Scientist: The target is the motility quorum-sensing regulator MqsR: MDNSMSESRRPSYNLNDIKKAFNNEHKLRMTVSAKQGQLALGFSDHDVVEAIQSLTSTDFYKSMAPVTPGFTAWQDVYKANFKGVHLYIKFQVNTYGELILSFKEK

The starting nanobody is: QVQLVESGGGLVQPGGSLRLSCAASGFTISDHIQIWVRQAPGKGPEWIAYIWLNGGTTRDDSTKGRFTISRDNAKNTLYLQMTSLKPEDTALYYCARPSLILASFDYRGPGTQVTVSS

Predicted complex (target, then binder):
């Protein structure tokens, strides 16, 4: 990965489009590690939706170029403080055009 | 109201070049992901190229680097530069704003026909 061209200070995704994609519990699509982290933190699916809906443009941290073979989509990372936990929340479309969220505790 | 209107298609000989345009109105194209899609008779839609909000681009490997997506934010217009055209590139080409939900678009244009024939 070429670090000089691998990050951007501007989002690659429209935040309102992200919020529409994840505006209820039945629409969540999470990585396995994010689901495990959700359960370990005691967060319900509703809590995850609420954290996403509470994001603002000032929570945007960075956008990253794709690094995994077979993935071509940029990744947007937000910093959130939700229920006393500092989270990095990442959004990326998969090869089927579906938005996938992941997160980890900071 | 949102519209996407393609132009620049036509009949072209193999090896030729063509530049497609997609004029957008009702929204700012740099605020959303934009894509070019093609659909040949009897085949499903094929996503060819993406341009992201930050200006970065991604191309599907099937065109072997012959097609380049770009945009002109001042004209609110998306482009597809096509080179080394082959008969298998014959299709309806349209631009779209994807919804980030599986295989769906918030908006798409009616398309412009490209026919590559000797």
């Amino acid at each position: 990965m070429d670090n000089s061209m691998s990050e951007s200070r501007r989002p690659s995704y429209n935040l309102n489009d992200i919020k529409k994609a994840f505006n209820n519990e039945h629409k969540l699509r999470m990585t396995v590690s994010a689901k495990q982290g959700q359960l370990a933190l005691g967060f319900s699916d509703h809590d995850v939706v609420e954290a996403i809906q509470s994001l603002t443009s000032t929570d945007f941290y960075k956008s990253m170029a794709p690094v995994t073979p077979g993935f071509t989509a940029w990744q947007d990372v937000y910093k959130a403080n939700f229920k006393g936990v500092h989270l990095y929340i990442k959004f990326q479309v998969n090869t089927y055009g579906e938005l996938i969220l992941s997160f980890k505790e900071k | 109201q949102v519209q996407l209107v393609e132009s620049g298609g036509g009949l072209v000989q193999p090896g030729g070049s063509l530049r497609l345009s997609c004029a957008a109105s009702g929204f700012t194209i740099s605020d959303h992901i934009q894509i070019w899609v093609r659909q040949a008779p009897g085949k499903g839609p094929e996503w060819i190229a993406y341009i992201w909000l930050n200006g970065g681009t991604t191309r599907d490997d099937s065109t072997k680097g012959r097609f380049t997506i770009s945009r002109d934010n001042a004209k609110n217009t998306l482009y597809l530069q096509m080179t080394s055209l082959k008969p298998e590139d014959t299709a309806l080409y349209y631009c779209a704003r994807p919804s980030l939900i599986l295989a769906s678009f918030d908006y798409r244009g009616p398309g412009t026909q490209v026919t590559v024939s000797s």

Where do they meet?

Colleague: Numbering sequentially along each chain, the binder's CDR loops gather around target Ser12, Tyr13 and Asn14. CDR2 extends to target Thr72 through Trp74, and CDR3 to helical Asp17 and Lys20 and strand residue Leu99. All structures and binding outcomes here are computed predictions, not measurements.

Scientist: Is Asp106Trp, in CDR3, expected to keep, gain or lose binding?

Colleague: Likely to lose it. The aspartate sits near the like-charged target Asp17 but forms a salt bridge with Lys20, which tryptophan cannot replace. The variant has no reliable placement, so that explanation is an inference.

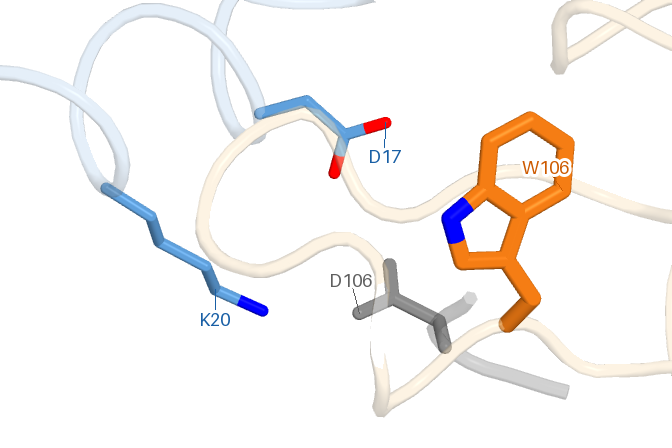
Asp106Trp, with the old side chain gray, the new one orange, and target Asp17 and Lys20 blue. Each close-up shows one of several predicted models, with close polar atoms joined by dashes; the text follows the consensus of the predictions, so the two can differ.

Scientist: Where does Leu100Lys with Leu102Met, both in CDR3, land relative to the parent, our best design so far?

Colleague: Below it in the predictions. In the parent, Leu100 rests against target Tyr13 and shares a backbone hydrogen bond with Leu99, while binder Leu102 has no consistent partner. Burying a charge may be costly, but the pose is uncertain and neither change is isolated.

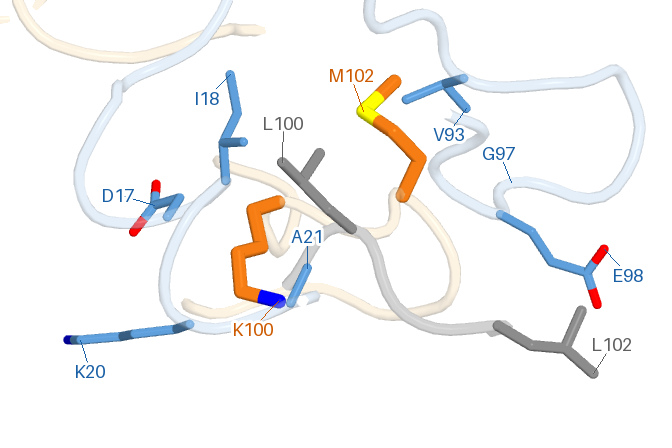
Leu100Lys and Leu102Met with target Asp17, Ile18, Val93 and Glu98.

Scientist: Is binding lost with Leu100Ile?

Colleague: Yes, predicted binding declines, and no clear pose emerges. Isoleucine is similarly hydrophobic but branches nearer the backbone, so shape may matter in this loop.

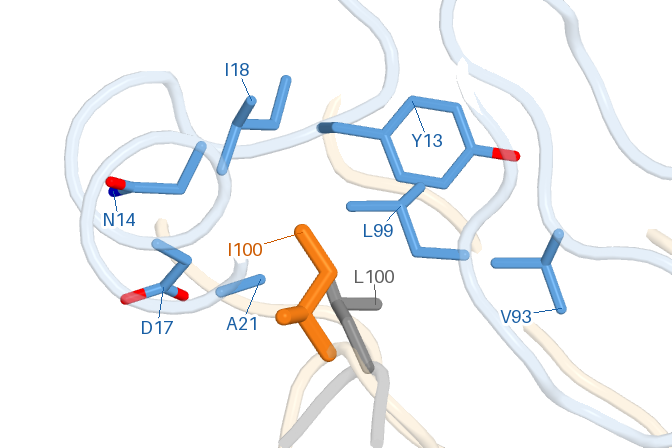
Leu100Ile with target Tyr13, Ile18 and Leu99.

Scientist: What's the binding outcome of Leu100Tyr?

Colleague: A predicted reduction. The larger ring may fit poorly where leucine meets target Tyr13, though the structure is too uncertain to show it.

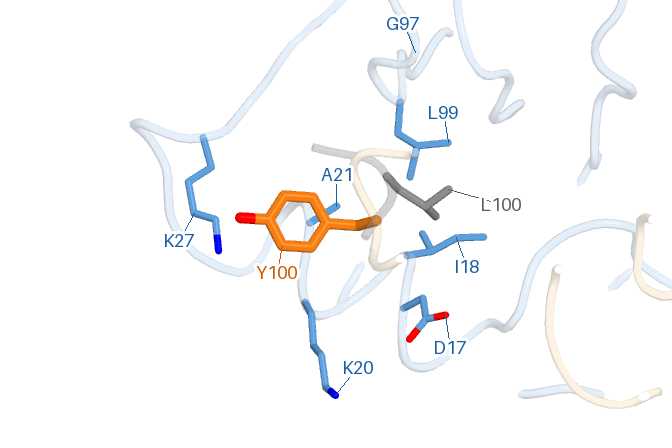
Leu100Tyr with target Asp17, Ile18 and Leu99.

Scientist: Does Gln34Met in CDR1, together with Leu100Ile, make a tighter or looser binder?

Colleague: Looser, as modelled, with an unsettled pose. Binder Gln34 has no regular target contact to lose. Leu100Ile also falls short alone, and methionine does not rescue it.

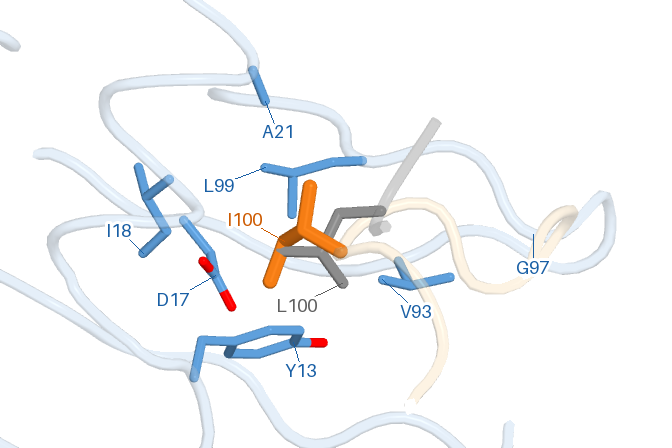
Leu100Ile with target Tyr13, Val93 and Leu99.

Scientist: Does Leu100Gly outperform the parent?

Colleague: No, it is predicted to underperform and cannot be placed reliably. Glycine removes the side chain lying against target Tyr13, and its flexibility may weaken the backbone pairing with Leu99.

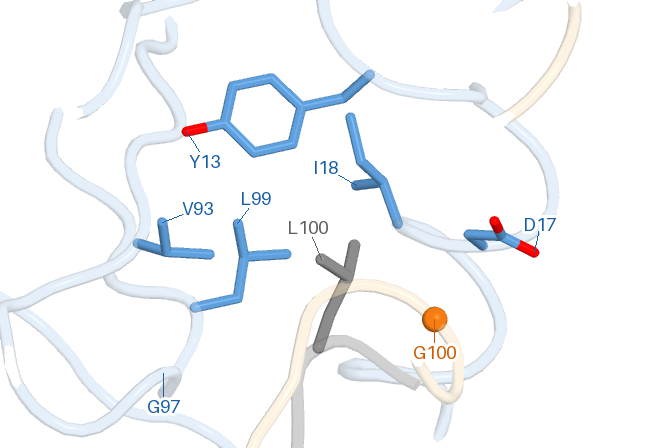
Leu100Gly laid onto the parent's pose, with target Tyr13 and Leu99.

Scientist: In CDR2, should Leu53Asp keep, gain or lose binding?

Colleague: It is expected to lose binding. Leucine covers target Ser12, Tyr13 and Asn14. A short carboxylate probably covers them less well and is costly to remove from water, though its position is unresolved.

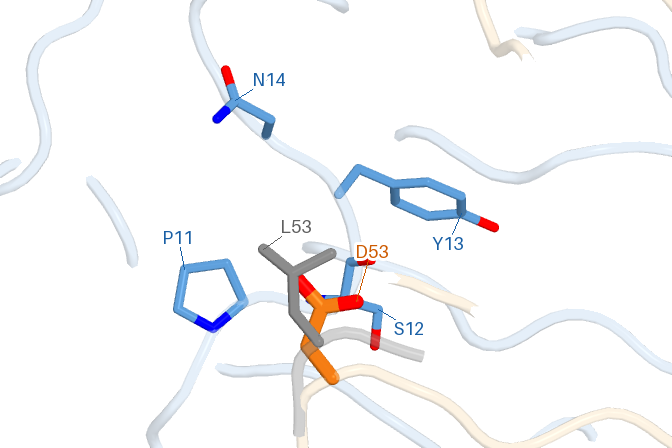
Leu53Asp with target Ser12, Tyr13 and Asn14.

Scientist: Where does Leu53Tyr with Asp106His land?

Colleague: Below the parent in predicted binding, without a dependable pose. It replaces both the leucine against target Tyr13 and the salt-bridge partner of Lys20. Either change could be responsible.

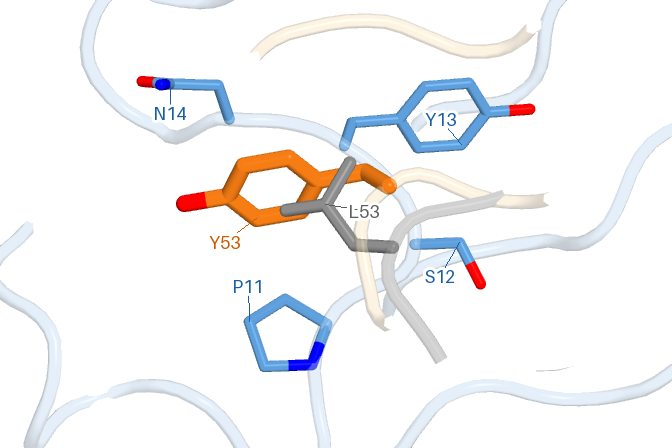
Leu53Tyr with target Pro11 through Asn14.

Scientist: Is binding lost with Trp52Lys, in CDR2?

Colleague: Yes, it is computed to decline. Tryptophan spans two target loops, touching Ser12 and Tyr13 on one and Ala73 and Trp74 on the other. Slender, charged lysine presumably cannot substitute for that broad ring, and no convincing pose appears.

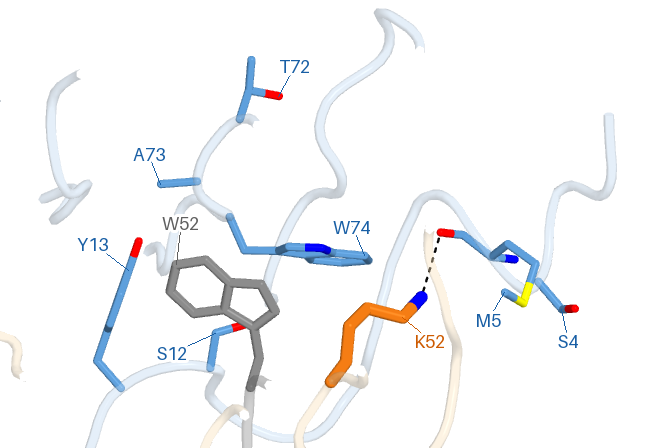
Trp52Lys with target Ser12, Tyr13, Ala73 and Trp74.

Scientist: What's the outcome of Thr58Tyr, also in CDR2?

Colleague: A large predicted improvement, making this the new parent. Threonine lies against target Thr72 and hydrogen-bonds to its backbone, whereas tyrosine only grazes it, so the local contacts don't explain the gain. Elsewhere, binder Trp52 gains a hydrogen bond to target Tyr13, and binder Asn54 meets target Trp74, suggesting that CDR2 seats better.

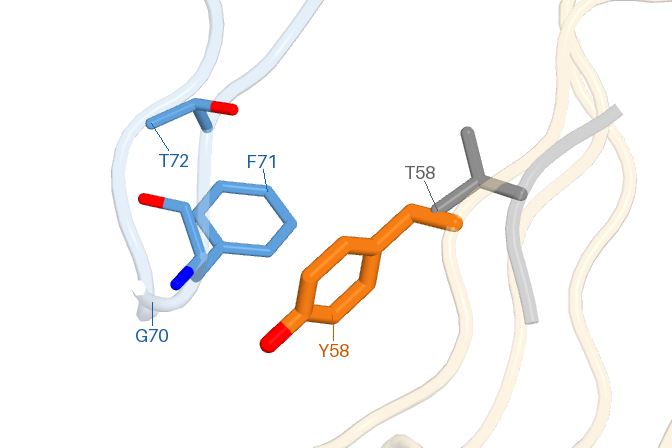
Thr58Tyr with target Gly70, Phe71 and Thr72.

Scientist: Is Trp52Leu tighter or looser than this parent?

Colleague: Much looser, by prediction, with no trustworthy pose. Here tryptophan spans both target loops, reaches Val93 and hydrogen-bonds to Tyr13. Leucine is smaller and its side chain cannot hydrogen-bond, so hydrophobicity alone seems insufficient.

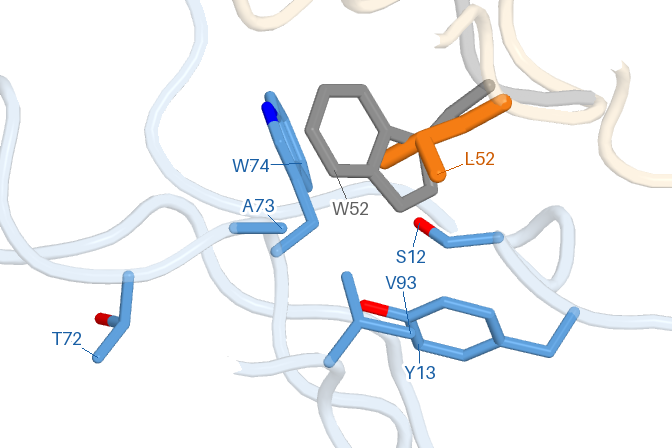
Trp52Leu with target Tyr13, Trp74 and Val93.

Scientist: Does Tyr58Gln outperform the parent?

Colleague: No, it is predicted to do far worse, and its placement is doubtful. Tyrosine's light touch on target Thr72 hardly explains that, but its advantage over both glutamine and threonine suggests the ring matters.

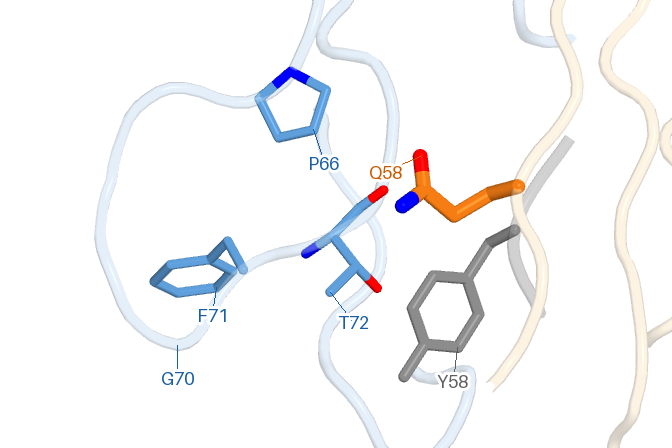
Tyr58Gln with target Gly70, Phe71 and Thr72.

Scientist: Is Tyr50Trp, in CDR2, expected to keep, gain or lose binding?

Colleague: Likely to gain, and it is carried forward. Tyrosine only brushes target Thr95 and Gly97, while tryptophan settles against Phe71, Val93 and Gly97. The larger ring apparently reaches a hydrophobic patch that tyrosine misses.

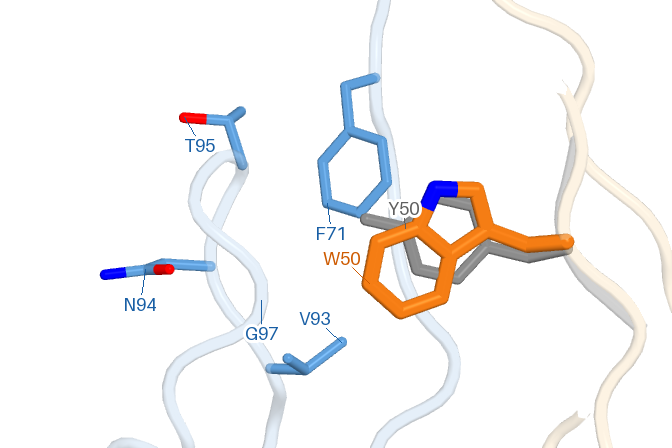
Tyr50Trp with target Phe71, Val93, Thr95 and Gly97.

Scientist: Where does Leu100Ser with Leu102Glu land?

Colleague: Far below the parent in the predictions. Binder Leu100 now both touches and pairs backbones with target Leu99, while binder Leu102 skims target Arg29 and Glu98. Serine may sacrifice packing and glutamate may repel Glu98, but the pose is unreliable and their effects cannot be separated.

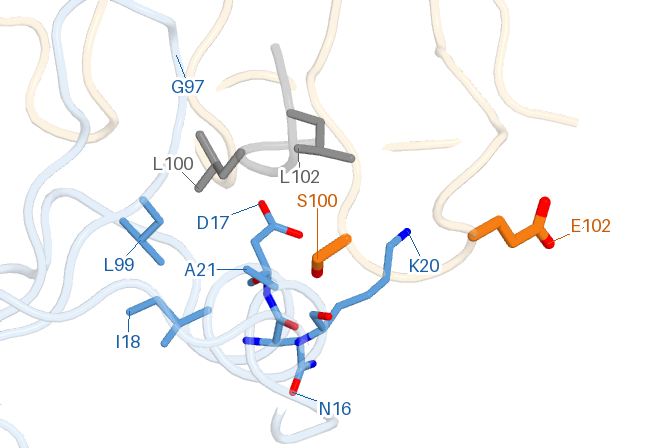
Leu100Ser and Leu102Glu laid onto the parent's pose, with target Asp17, Lys20 and Leu99.

Scientist: Is binding lost with Leu100Ile on this parent?

Colleague: Yes, predicted binding falls sharply. Isoleucine keeps the backbone bond to target Leu99 and contacts Asp17, Val93 and Leu99, which doesn't explain the drop. Other contacts shift both ways: binder framework residue Trp47 leaves target Gly97, binder Asn54 trades target Trp74 for Arg10, and binder Tyr58 reaches target Gly70.

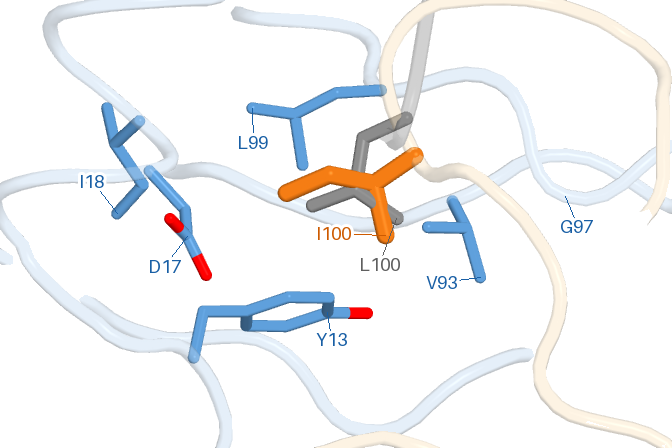
Leu100Ile with target Asp17, Val93 and Leu99.

Scientist: What's the outcome of pairing Pro98Leu with Leu100Ile in CDR3?

Colleague: A predicted improvement, and both changes join the parent. Proline has no consistent target contact, whereas Leu98 meets target Gly97. Ile100 nestles among target Tyr13, Asp17, Ile18 and Leu99, without the backbone bond. Binder Asn54 gains a hydrogen bond to the backbone of target Arg10, while CDR1 loses its bonds to target Asn14 and Asp17. Since Leu100Ile alone does far worse, replacing proline may let the loop accommodate isoleucine.

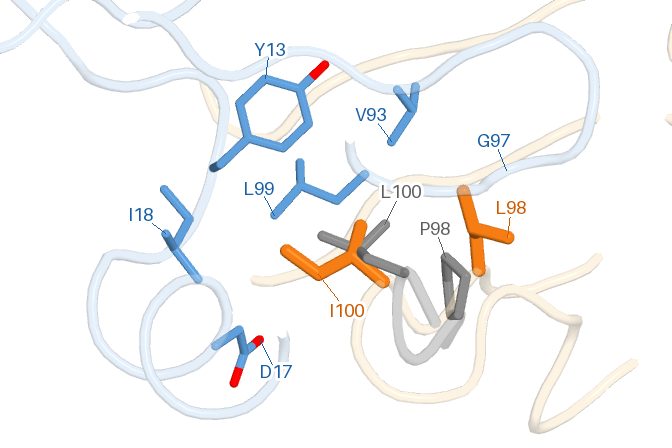
Pro98Leu and Leu100Ile with target Tyr13, Ile18, Gly97 and Leu99.

Scientist: Is Trp52Tyr with Gly56Asn, both in CDR2, tighter or looser?

Colleague: Far looser, as modelled. Tyrosine keeps tryptophan's packing partners but lacks its hydrogen bond to target Tyr13, and binder Leu53 also loses Tyr13. Asparagine presses against target Trp74, which glycine only grazes. The lost bond may matter, but so may replacing a flexible glycine.

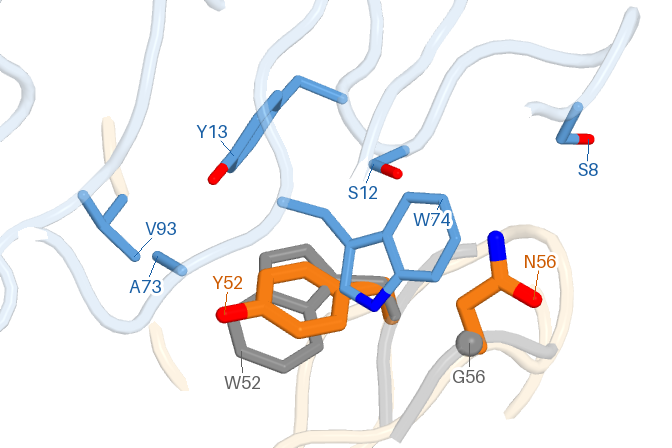
Trp52Tyr and Gly56Asn with target Ser12, Tyr13 and Trp74.

Scientist: Does Ala103Gly, in CDR3, outperform the parent?

Colleague: No, they are predicted to perform alike, so the parent stays. Alanine rests on target Glu98, while glycine just skims Tyr96, Gly97 and Glu98. Binder Trp52 picks up target Phe71, so the lost methyl may be either unimportant or compensated.

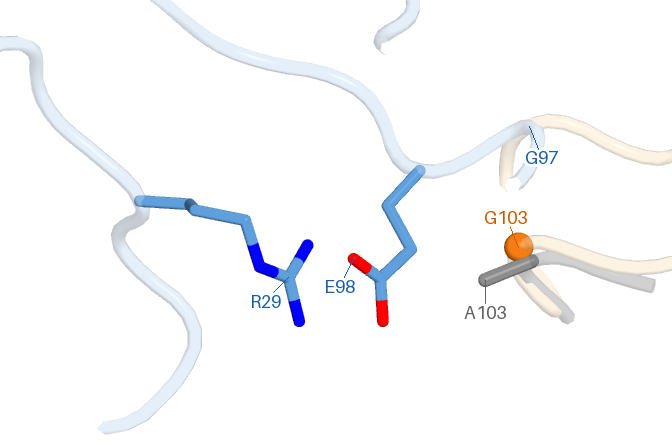
Ala103Gly with target Arg29, Gly97 and Glu98.

Scientist: Which design is best overall?

Colleague: The one carrying Tyr50Trp, Thr58Tyr, Pro98Leu and Leu100Ile, which has a confidently modelled interface and is predicted to bind far better than the start: QVQLVESGGGLVQPGGSLRLSCAASGFTISDHIQIWVRQAPGKGPEWIAWIWLNGGTYRDDSTKGRFTISRDNAKNTLYLQMTSLKPEDTALYYCARLSIILASFDYRGPGTQVTVSS

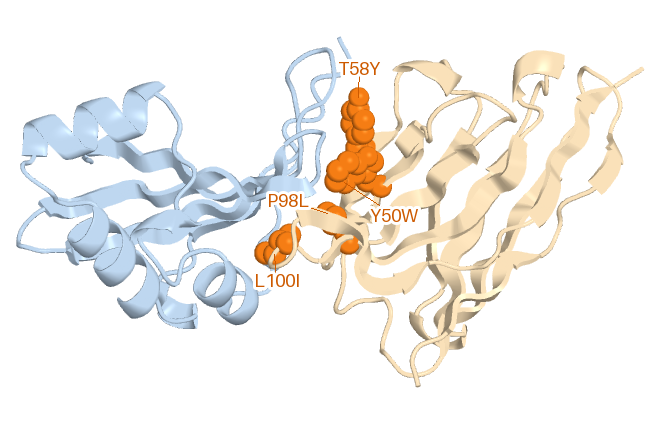
The final complex, with the target pale blue, the binder pale orange and side chains differing from the start as orange spheres.

Scientist: What does this target want from a binder?

Colleague: The predictions favor an aromatic CDR2. Binder Trp52 bridges the target loops and hydrogen-bonds to Tyr13, and binder Trp50 covers target Phe71 and Val93. In the final complex, binder Tyr58 lies against target Gly70 and Phe71, bonding to the latter's backbone. Alongside them, hydrophobic Leu53 and hydrogen-bonding Asn54 hold the target's Arg10 to Asn14 stretch.

In CDR3, they favor a branched hydrophobic residue at 100, matched to its loop: leucine with Pro98 or, better, isoleucine with Leu98. Position 103 tolerates alanine or glycine. They argue against shrinking the rings at 52 or 58, putting aspartate at 53, replacing Asp106 with tryptophan, or using polar residues or glycine at 100. Even isoleucine at 100 is best avoided while Pro98 remains.